# Designing a minibinder against a Bacilli ribokinase

This site on a ribokinase from Bacilli posed a problem of mixed chemistry. Its β-strands presented valine, phenylalanine and histidine side chains among charged residues and exposed backbone. A helical binder had to cover the nonpolar patches while finding partners for any polar groups it shielded from water.

Target sequence: MKKIAVIGSISKDFVVTTEQIPNQGETVVGKRFRTFFGGKGANQAIALSRAGVEVFMLGAVGDDALGTDLIHNLEYHHIDCEMVSTLKDVSSGSAHIQIMNGDNRIVIVPGANDLISISDVEAHYEKLKQMDMVVLQNEIPMETICAVIDFCVKNQIPVLYNPAPAKEIPESYIDKVSYLTPNEHEFNILFQNQELSEVLRKYPNKLIVTLGDRGAIFYDGKNEIMVSAREIASIVDTTGAGDTFNGFLAKGIMDGGSIKQSVQLGNVAAGLAIQTEGAQDGIPIYEKVKALL

Starting binder, 83 residues: NDDRTPEEREEDEQFFAFLLWQLREALREYQAALGTGSPEALAAMRRELQQFVSVIKAYARQYEIENEAHLRELAELEAAVNQ

Structure prediction before any mutation:
């Protein structure tokens, strides 16, 4: 069984649905309050676990009741949490989401996720050397992300880097990662609004740009390949679709699939996931995804 | 150690007020369910509210929240969650 470490965020989403967003000084009665487990790191780790990968999480939580619950959720999903730190006197990460008429506003409180340091990762290098791939996002400090990439290159460990949310990274690190999976907005930030076709040709079999309901596009060294998304009859919640895509993309790659096959796997998995509310609850098992290829 | 600018401190105070608003909304939903919800559903809702209170308290400590009216409101909301 392939071993994948996910190094990233662990958090909980706190969601209020309203018909009106309050103006300053105004009170609006909320319609519904829900909580969901979240964090792009945790979401991608769960997607990998449900895809049938042996998953190791490196992350941090606070020493609060939420931190305990966050670790228990990962363990419930068969994720090894030996590399998850509990930080004293620090809040666990959270996302605070207001939904109004299909629009949302998201405020992230990084909490413990912002305190994952280079030395915290270094403490686990012997275990990380045993991994077949490392998966990263943009919800821990950038200096730590860069240190992980440098470590993986030195040890010949492939890196799948999902540069979400959009942040700048030194261009040399784009050269160092094995796979890079921005959406269109993140692409535009990373490449300063350069033409998509031109940048795709610079990064064959590495740059995979997600296009929402249109699917994903990459350059295979000969052609630009558009892998269309499957039409979905019932869309409930697109939160975490990208995380599910990345988990199943990594699974396909680790199984020795082509990039096209691996993107197809990610597309189908993401399409299934968006039919359930929350980032994690709808993530399919591998057999369900494979049956729809 | 507070390296934040006055503007950053004010932003943190405003976000604390937003967290309190979010907790108030969640509490209203729980209170509306008290007469009709199953014991299991009510216990789950209370546990989620207690976790949310814990997050907000940790935020207040980490960002050194000073607005006394807001800190009093948190204490009142916490008391309501626990009863």
């Amino acid at each position: 069984m392939k071993k994948i470490a996910v190094i990233g965020s662990i958090s909980k989403d706190f969601v209020v649905t309203t018909e009106q967003i309050p103006n300053q000084g105004e009170t609006v009665v909320g319609k519904r309050f829900r909580t969901f487990f979240g964090g792009k790191g945790a979401n991608q780790a769960i997607a990998l676990s449900r895809a049938g990968v042996e998953v190791f999480m490196l992350g941090a939580v606070g020493d609060d009741a939420l931190g305990t619950d966050l670790i228990h959720n990962l363990e419930y999903h068969h994720i090894d949490c030996e590399m998850v730190s509990t930080l004293k006197d620090v809040s666990s990460g959270s996302a605070h989401i207001q939904i109004m008429n299909g629009d949302n506003r998201i405020v992230i409180v990084p909490g413990a996720n912002d305190l994952i340091s280079i030395s915290d990762v270094e403490a686990h290098y012997e275990k990380l050397k045993q991994m077949d791939m490392v998966v990263l996002q943009n919800e821990i400090p950038m200096e730590t992300i860069c240190a992980v990439i440098d470590f993986c290159v030195k040890n010949q460990i492939p890196v799948l880097y999902n540069p979400a949310p959009a942040k700048e990274i030194p261009e040399s690190y784009i050269d160092k990662v094995s796979y890079l999976t921005p959406n269109e907005h993140e692409f535009n930030i990373l490449f300063q609004n350069q033409e998509l076709s031109e940048v795709l040709r610079k990064y064959p079999n590495k740059l995979i740009v997600t296009l929402g309901d249109r699917g994903a596009i990459f350059y295979d060294g000969k052609n630009e390949i558009m892998v269309s998304a499957r039409e979905i009859a019932s869309i409930v919640d697109t939160t975490g679709a990208g995380d599910t895509f990345n988990g199943f993309l990594a699974k396909g790659i680790m199984d020795g699939g082509s990039i096209k096959q691996s993107v197809q796997l990610g597309n189908v998995a993401a399409g299934l996931a968006i039919q359930t509310e929350g980032a994690q609850d709808g993530i399919p098992i591998y057999e369900k995804v494979k049956a729809l290829l | 150690n507070d390296d934040r600018t006055p503007e950053e401190r004010e932003e943190d105070e405003q976000f604390f007020a937003f967290l309190l608003w979010q907790l108030r909304e969640a509490l209203r939903e729980y209170q509306a369910a008290l007469g009709t919800g199953s014991p299991e559903a009510l216990a789950a809702m209370r546990r989620e509210l207690q976790q949310f209170v814990s997050v907000i308290k940790a935020y207040a400590r980490q960002y050194e929240i000073e607005n006394e009216a807001h800190l009093r409101e948190l204490a009142e909301l916490e008391a309501a969650v626990n009863q």

The starting design met the site with its first two helices. All structures and binding effects described here were computed, not measured. Each variant was made from the running best, initially the starting design, and compared with it.

Variant 1. Leu19→Phe and Glu25→Ile, both in the binder's first helix, made the modelled interaction much stronger and were carried forward. Leu19 had touched target His96, whereas the phenylalanine also reached target Val107 and Val109. Ile25 kept the glutamate's contact with target Val16 and added Lys31. Better nonpolar coverage of the strands probably helped, although neither replacement was tested alone.

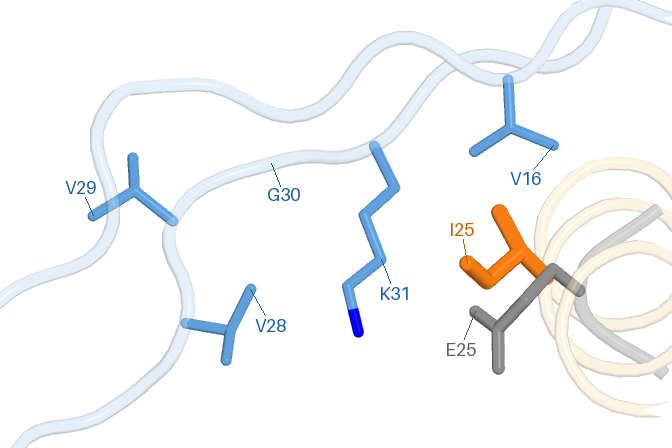
Glu25→Ile, with the old side chain in gray, the new one in orange and target residues, including Val16 and Lys31, in blue. Only one of the repeated predictions is pictured each time, with dashes for its possible hydrogen bonds; the text counts only contacts that most of the models share.

Variant 2. With Glu48→Asp in the second helix, the modelled interaction stayed about the same, and the running best was retained. The shorter acid preserved the contact and hydrogen bond with target Thr35 and formed a salt bridge with target Lys12. Glutamate could also reach that lysine in related designs, so the two acids may have done similar work.

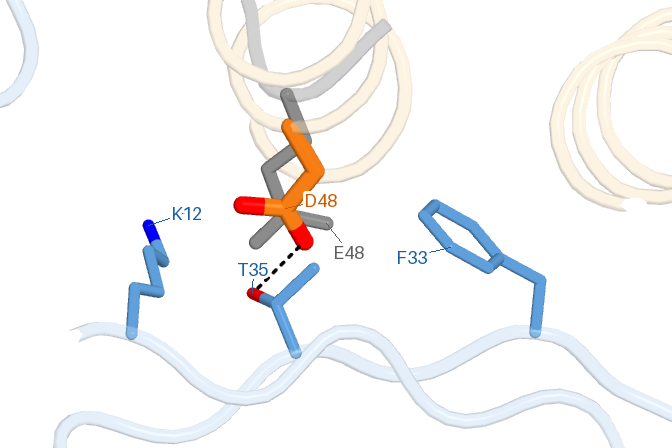
Glu48→Asp beside target Lys12, Phe33 and Thr35.

Variant 3. Gln22→Leu in the first helix weakened the modelled interaction and was dropped. The glutamine had hydrogen-bonded to target His96 and to the target backbone at Phe14 and Ile97. Leucine still lay against target Val16 and His96 but could form none of those bonds. New contacts elsewhere apparently did not make up for the missing amide.

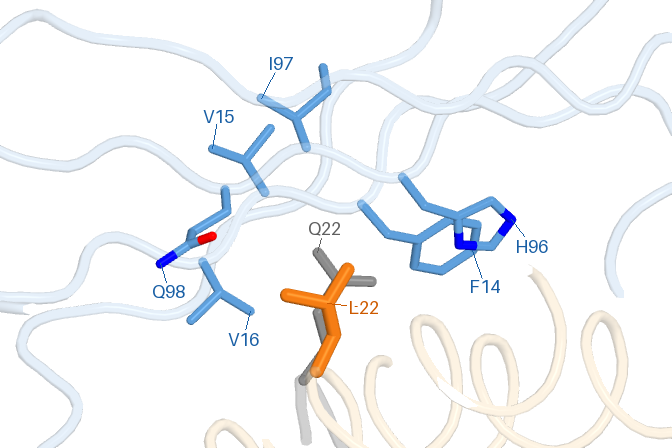
Gln22→Leu among target Phe14, Val16, His96 and Ile97.

Variant 4. The modelled interaction was weaker after Ile25→Tyr, so isoleucine stayed. The tyrosine kept the contact with target Val16, reached Gly30 and Arg32, and exchanged packing against Lys31 for a hydrogen bond to its backbone. These contacts did not explain the decline.

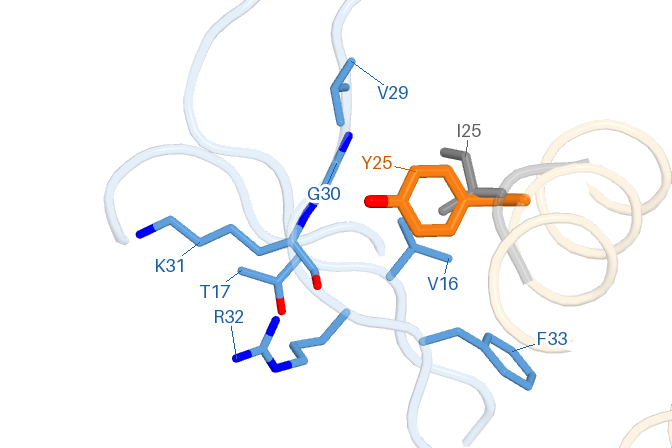
Ile25→Tyr near target Val16, Gly30, Lys31 and Arg32.

Variant 5. Ile25→Arg together with Glu29→Ile, both in the first helix, gave a much weaker modelled interaction, and neither was kept. Ile25 had rested against target Val16 and Lys31, while Glu29 had contacted target Arg32 and Phe33 and hydrogen-bonded to the Phe33 backbone. The altered binder could not be placed reliably. Repulsion between the new arginine and the target's Lys31 and Arg32 was one possible cause.

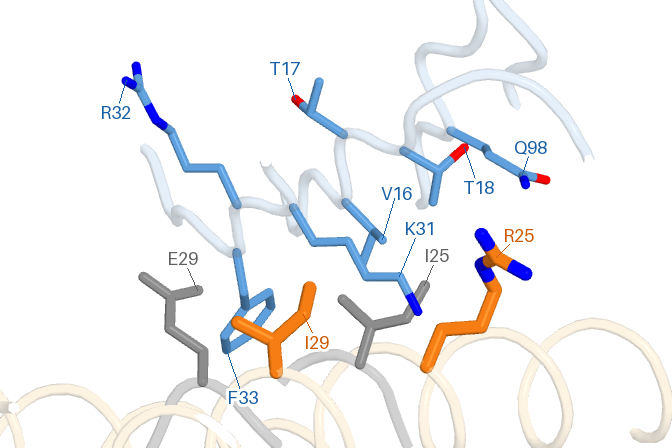
Ile25→Arg and Glu29→Ile with target Val16, Lys31, Arg32 and Phe33.

Variant 6. Gln62→Glu in the second helix strengthened the modelled interaction and entered the running best. The glutamine had made no lasting contact with the target. Glutamate hydrogen-bonded to both the backbone and the side chain of Ser91 in a target loop. A carboxylate is a good acceptor for backbone NH and hydroxyl groups, which probably accounted for the gain.

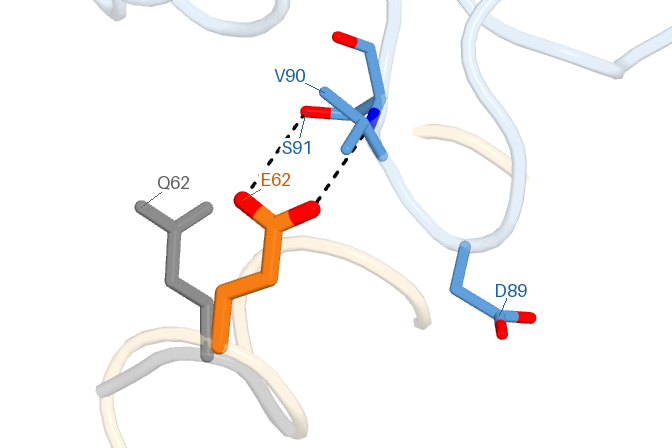
Gln62→Glu beside target Asp89, Val90 and Ser91.

Variant 7. Pairing Arg28→Lys in the first helix with Arg47→Gln in the second left the modelled interaction much weaker, so both arginines remained. Arg28 had only grazed target Val29 and Gly30, and the lysine found no consistent partner. Arg47 had formed a salt bridge with target Asp69, which the neutral glutamine merely brushed. The bridge from binder Glu48 to target Lys12 also disappeared. Lost charge pairing was a plausible explanation, but the replacements were not separated.

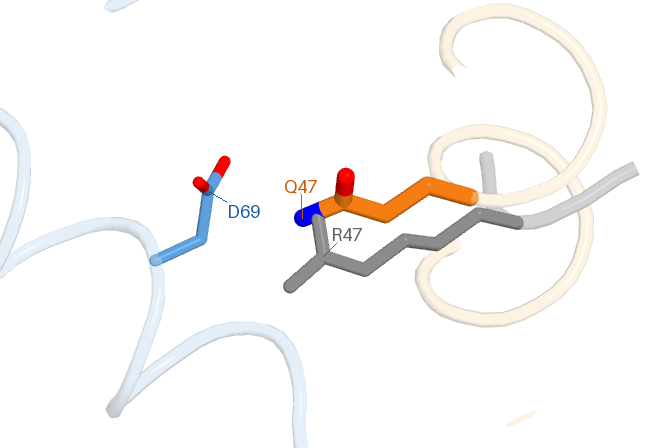
Arg47→Gln with target Asp69.

Variant 8. Phe19→Tyr with Glu62→Leu greatly weakened the modelled interaction and was discarded. Phe19 had covered target His96, Val107 and Val109, and Glu62 had bonded to target Ser91. No dependable arrangement of the new complex emerged. Either a hydroxyl on a largely nonpolar patch or the loss of the carboxylate could have contributed.

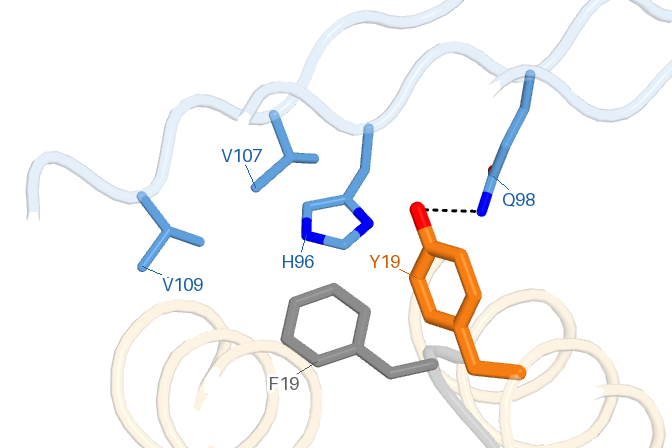
Phe19→Tyr near target His96, Gln98, Val107 and Val109.

Variant 9. A much weaker modelled interaction followed Glu62→Phe, and glutamate was retained. The hydrogen bonds to target Ser91 vanished, and the ring did not settle against the target. Binder Glu48 also lost its salt bridge to target Lys12. The position appeared to need a strong hydrogen-bond acceptor more than nonpolar bulk.

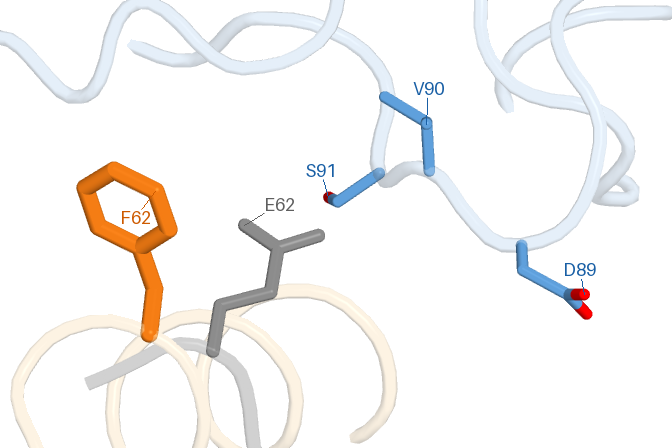
Glu62→Phe with target Asp89, Val90 and Ser91.

Variant 10. When Ile25→Arg was combined with Glu62→Lys, the modelled interaction became far weaker, and the pair was rejected. In the running best, Ile25 touched target Val16 and Gly30, and Glu62 bonded to target Ser91. The variant's placement was too uncertain to assign contacts. Arginine at position 25 was shared with variant 5, but lysine's inability to accept hydrogen bonds could have mattered as much.

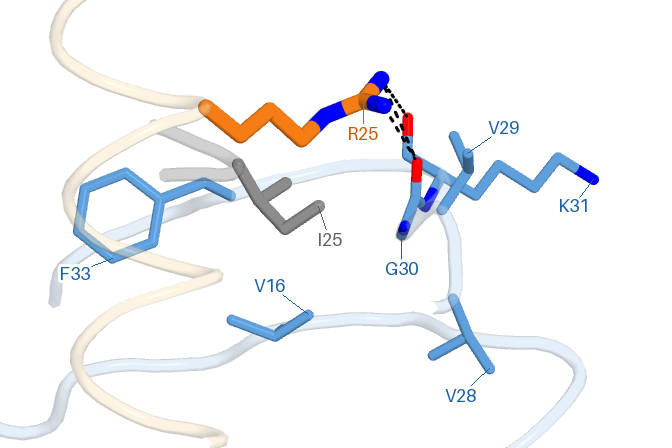
Ile25→Arg near target Val16, Gly30 and Lys31.

Variant 11. Phe18→Tyr in the first helix made the modelled interaction much weaker and was not adopted. Phenylalanine had nestled among target His96, Gln98, Arg105 and Val107, whereas tyrosine kept only Val107. The salt bridge between binder Glu48 and target Lys12 was lost too. The added hydroxyl may have fitted poorly and displaced the ring.

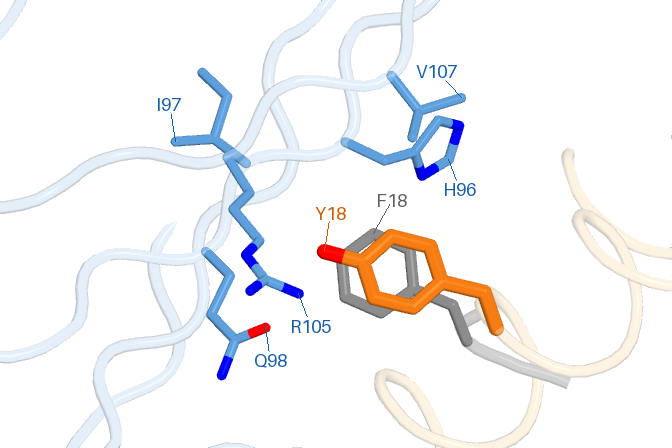
Phe18→Tyr with target His96, Gln98, Arg105 and Val107.

Variant 12. The modelled interaction weakened sharply with Gln22→Ala, leaving the running best unchanged. Alanine lost the hydrogen bonds to target Phe14, His96 and Ile97 and scarcely reached Val16. Binder Phe18 and Phe19 also shed contacts. Taken with variant 3, this suggested that glutamine supplied both polar bonds and packing, of which leucine had preserved the packing.

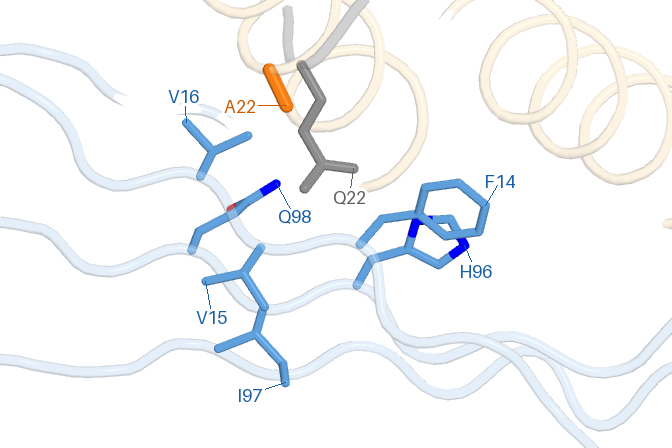
Gln22→Ala among target Phe14, Val16, His96 and Ile97.

Variant 13. Trp21→Met in the first helix produced a far weaker modelled interaction and was set aside. Tryptophan had spanned target Val16, Thr18 and Gln98 and hydrogen-bonded to the backbone of target Val28. Methionine retained only Gln98, probably because it lacked the indole's broad face and NH donor.

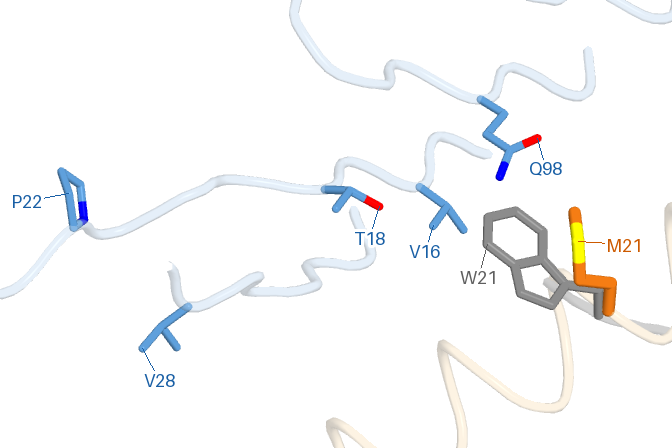
Trp21→Met near target Val16, Thr18, Val28 and Gln98.

Variant 14. After Ala26→Tyr in the first helix, the modelled interaction was much weaker, and alanine stayed. Both side chains contacted target Phe33, so the contacts offered no clear explanation. A space suited to a methyl group may have been too tight for a ring.

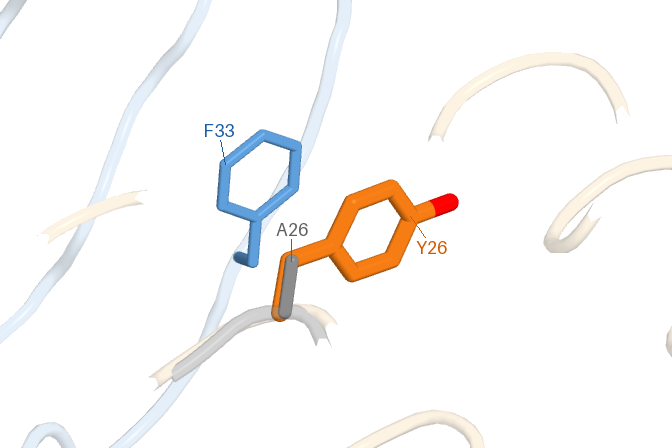
Ala26→Tyr beside target Phe33.

Variant 15. Ala58→Trp in the second helix gave a stronger modelled interaction and was carried forward. Alanine had only skimmed target Ser91. Tryptophan lay against target Val90, Ser91 and Gly111 and hydrogen-bonded to the backbone of target Asp89. The indole seemed to fill unused space beside these loops while finding a partner for its NH.

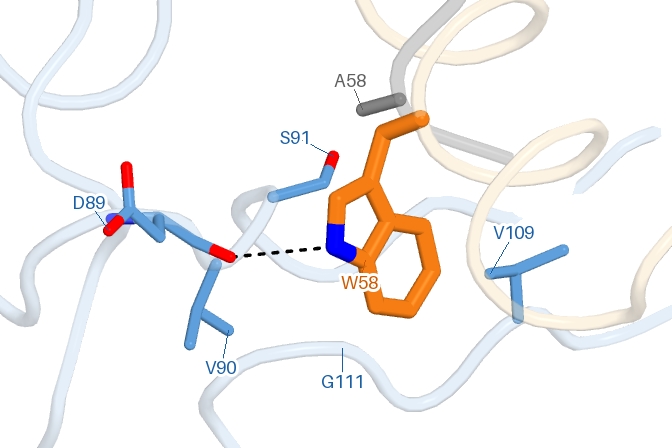
Ala58→Trp with target Asp89, Val90, Ser91 and Gly111.

Variant 16. Glu29→Val and Glu48→Asp together strengthened the modelled interaction, and both were kept. Valine gave up the hydrogen bond to the backbone of target Phe33 but still touched Arg32 and Phe33 and added Gly30. Asp48 kept the bond to target Thr35, paired with Lys12 and contacted Phe33, as did binder Met45 and Leu49. Closer enclosure of target Phe33 may have helped. Glu48→Asp alone had changed little in an earlier background, so the gain could have come from valine or from the combination.

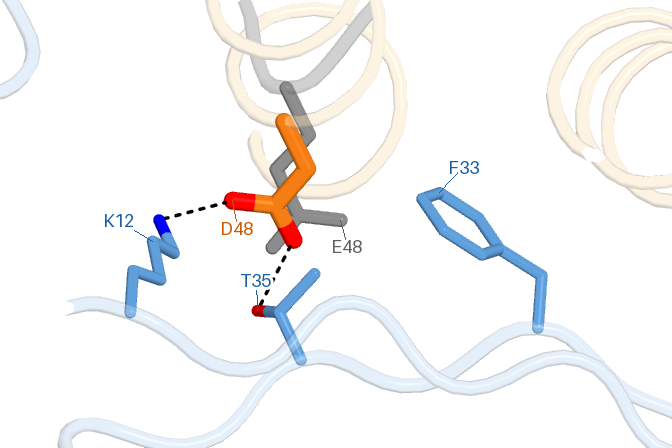
Glu48→Asp with target Lys12, Phe33 and Thr35.

Variant 16 was the best design overall, with a confidently predicted interface and a much stronger modelled interaction than the start. It carried Leu19→Phe, Glu25→Ile, Glu29→Val, Glu48→Asp, Ala58→Trp and Gln62→Glu.

Final binder: NDDRTPEEREEDEQFFAFFLWQLRIALRVYQAALGTGSPEALAAMRRDLQQFVSVIKWYAREYEIENEAHLRELAELEAAVNQ

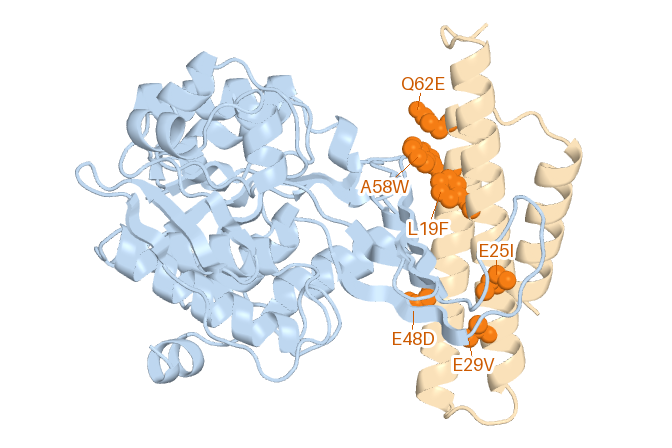
The final complex, with the target in pale blue, the binder in pale orange and side chains that differ from the start as orange spheres.

On the binder's first helix, the predictions favored aromatic and aliphatic side chains around a polar anchor. Phe18 and Phe19 covered the target's His96 and Val107, Trp21 lay against target Gln98, and the amide of Gln22 bonded to the target's strand backbone. Ile25 covered target Val16, while compact Ala26 and Val29 bordered target Phe33. On the second helix, the predictions favored an acid at position 48 near target Lys12, with tryptophan at 58 and glutamate at 62 against the target's Ser91 loop. Binder Gln51, bonded to target Lys12 and Asp69, and binder Phe52, against target Phe14, Phe33 and His96, also formed part of the interface but were never varied.

The predictions disfavored removing the amide at binder position 22, trading the indole at 21 for methionine, and placing tyrosine at 18, 25 or 26 or phenylalanine at 62. Paired replacements also argued, less directly, against putting arginine at 25 or giving up Arg47's salt bridge with target Asp69.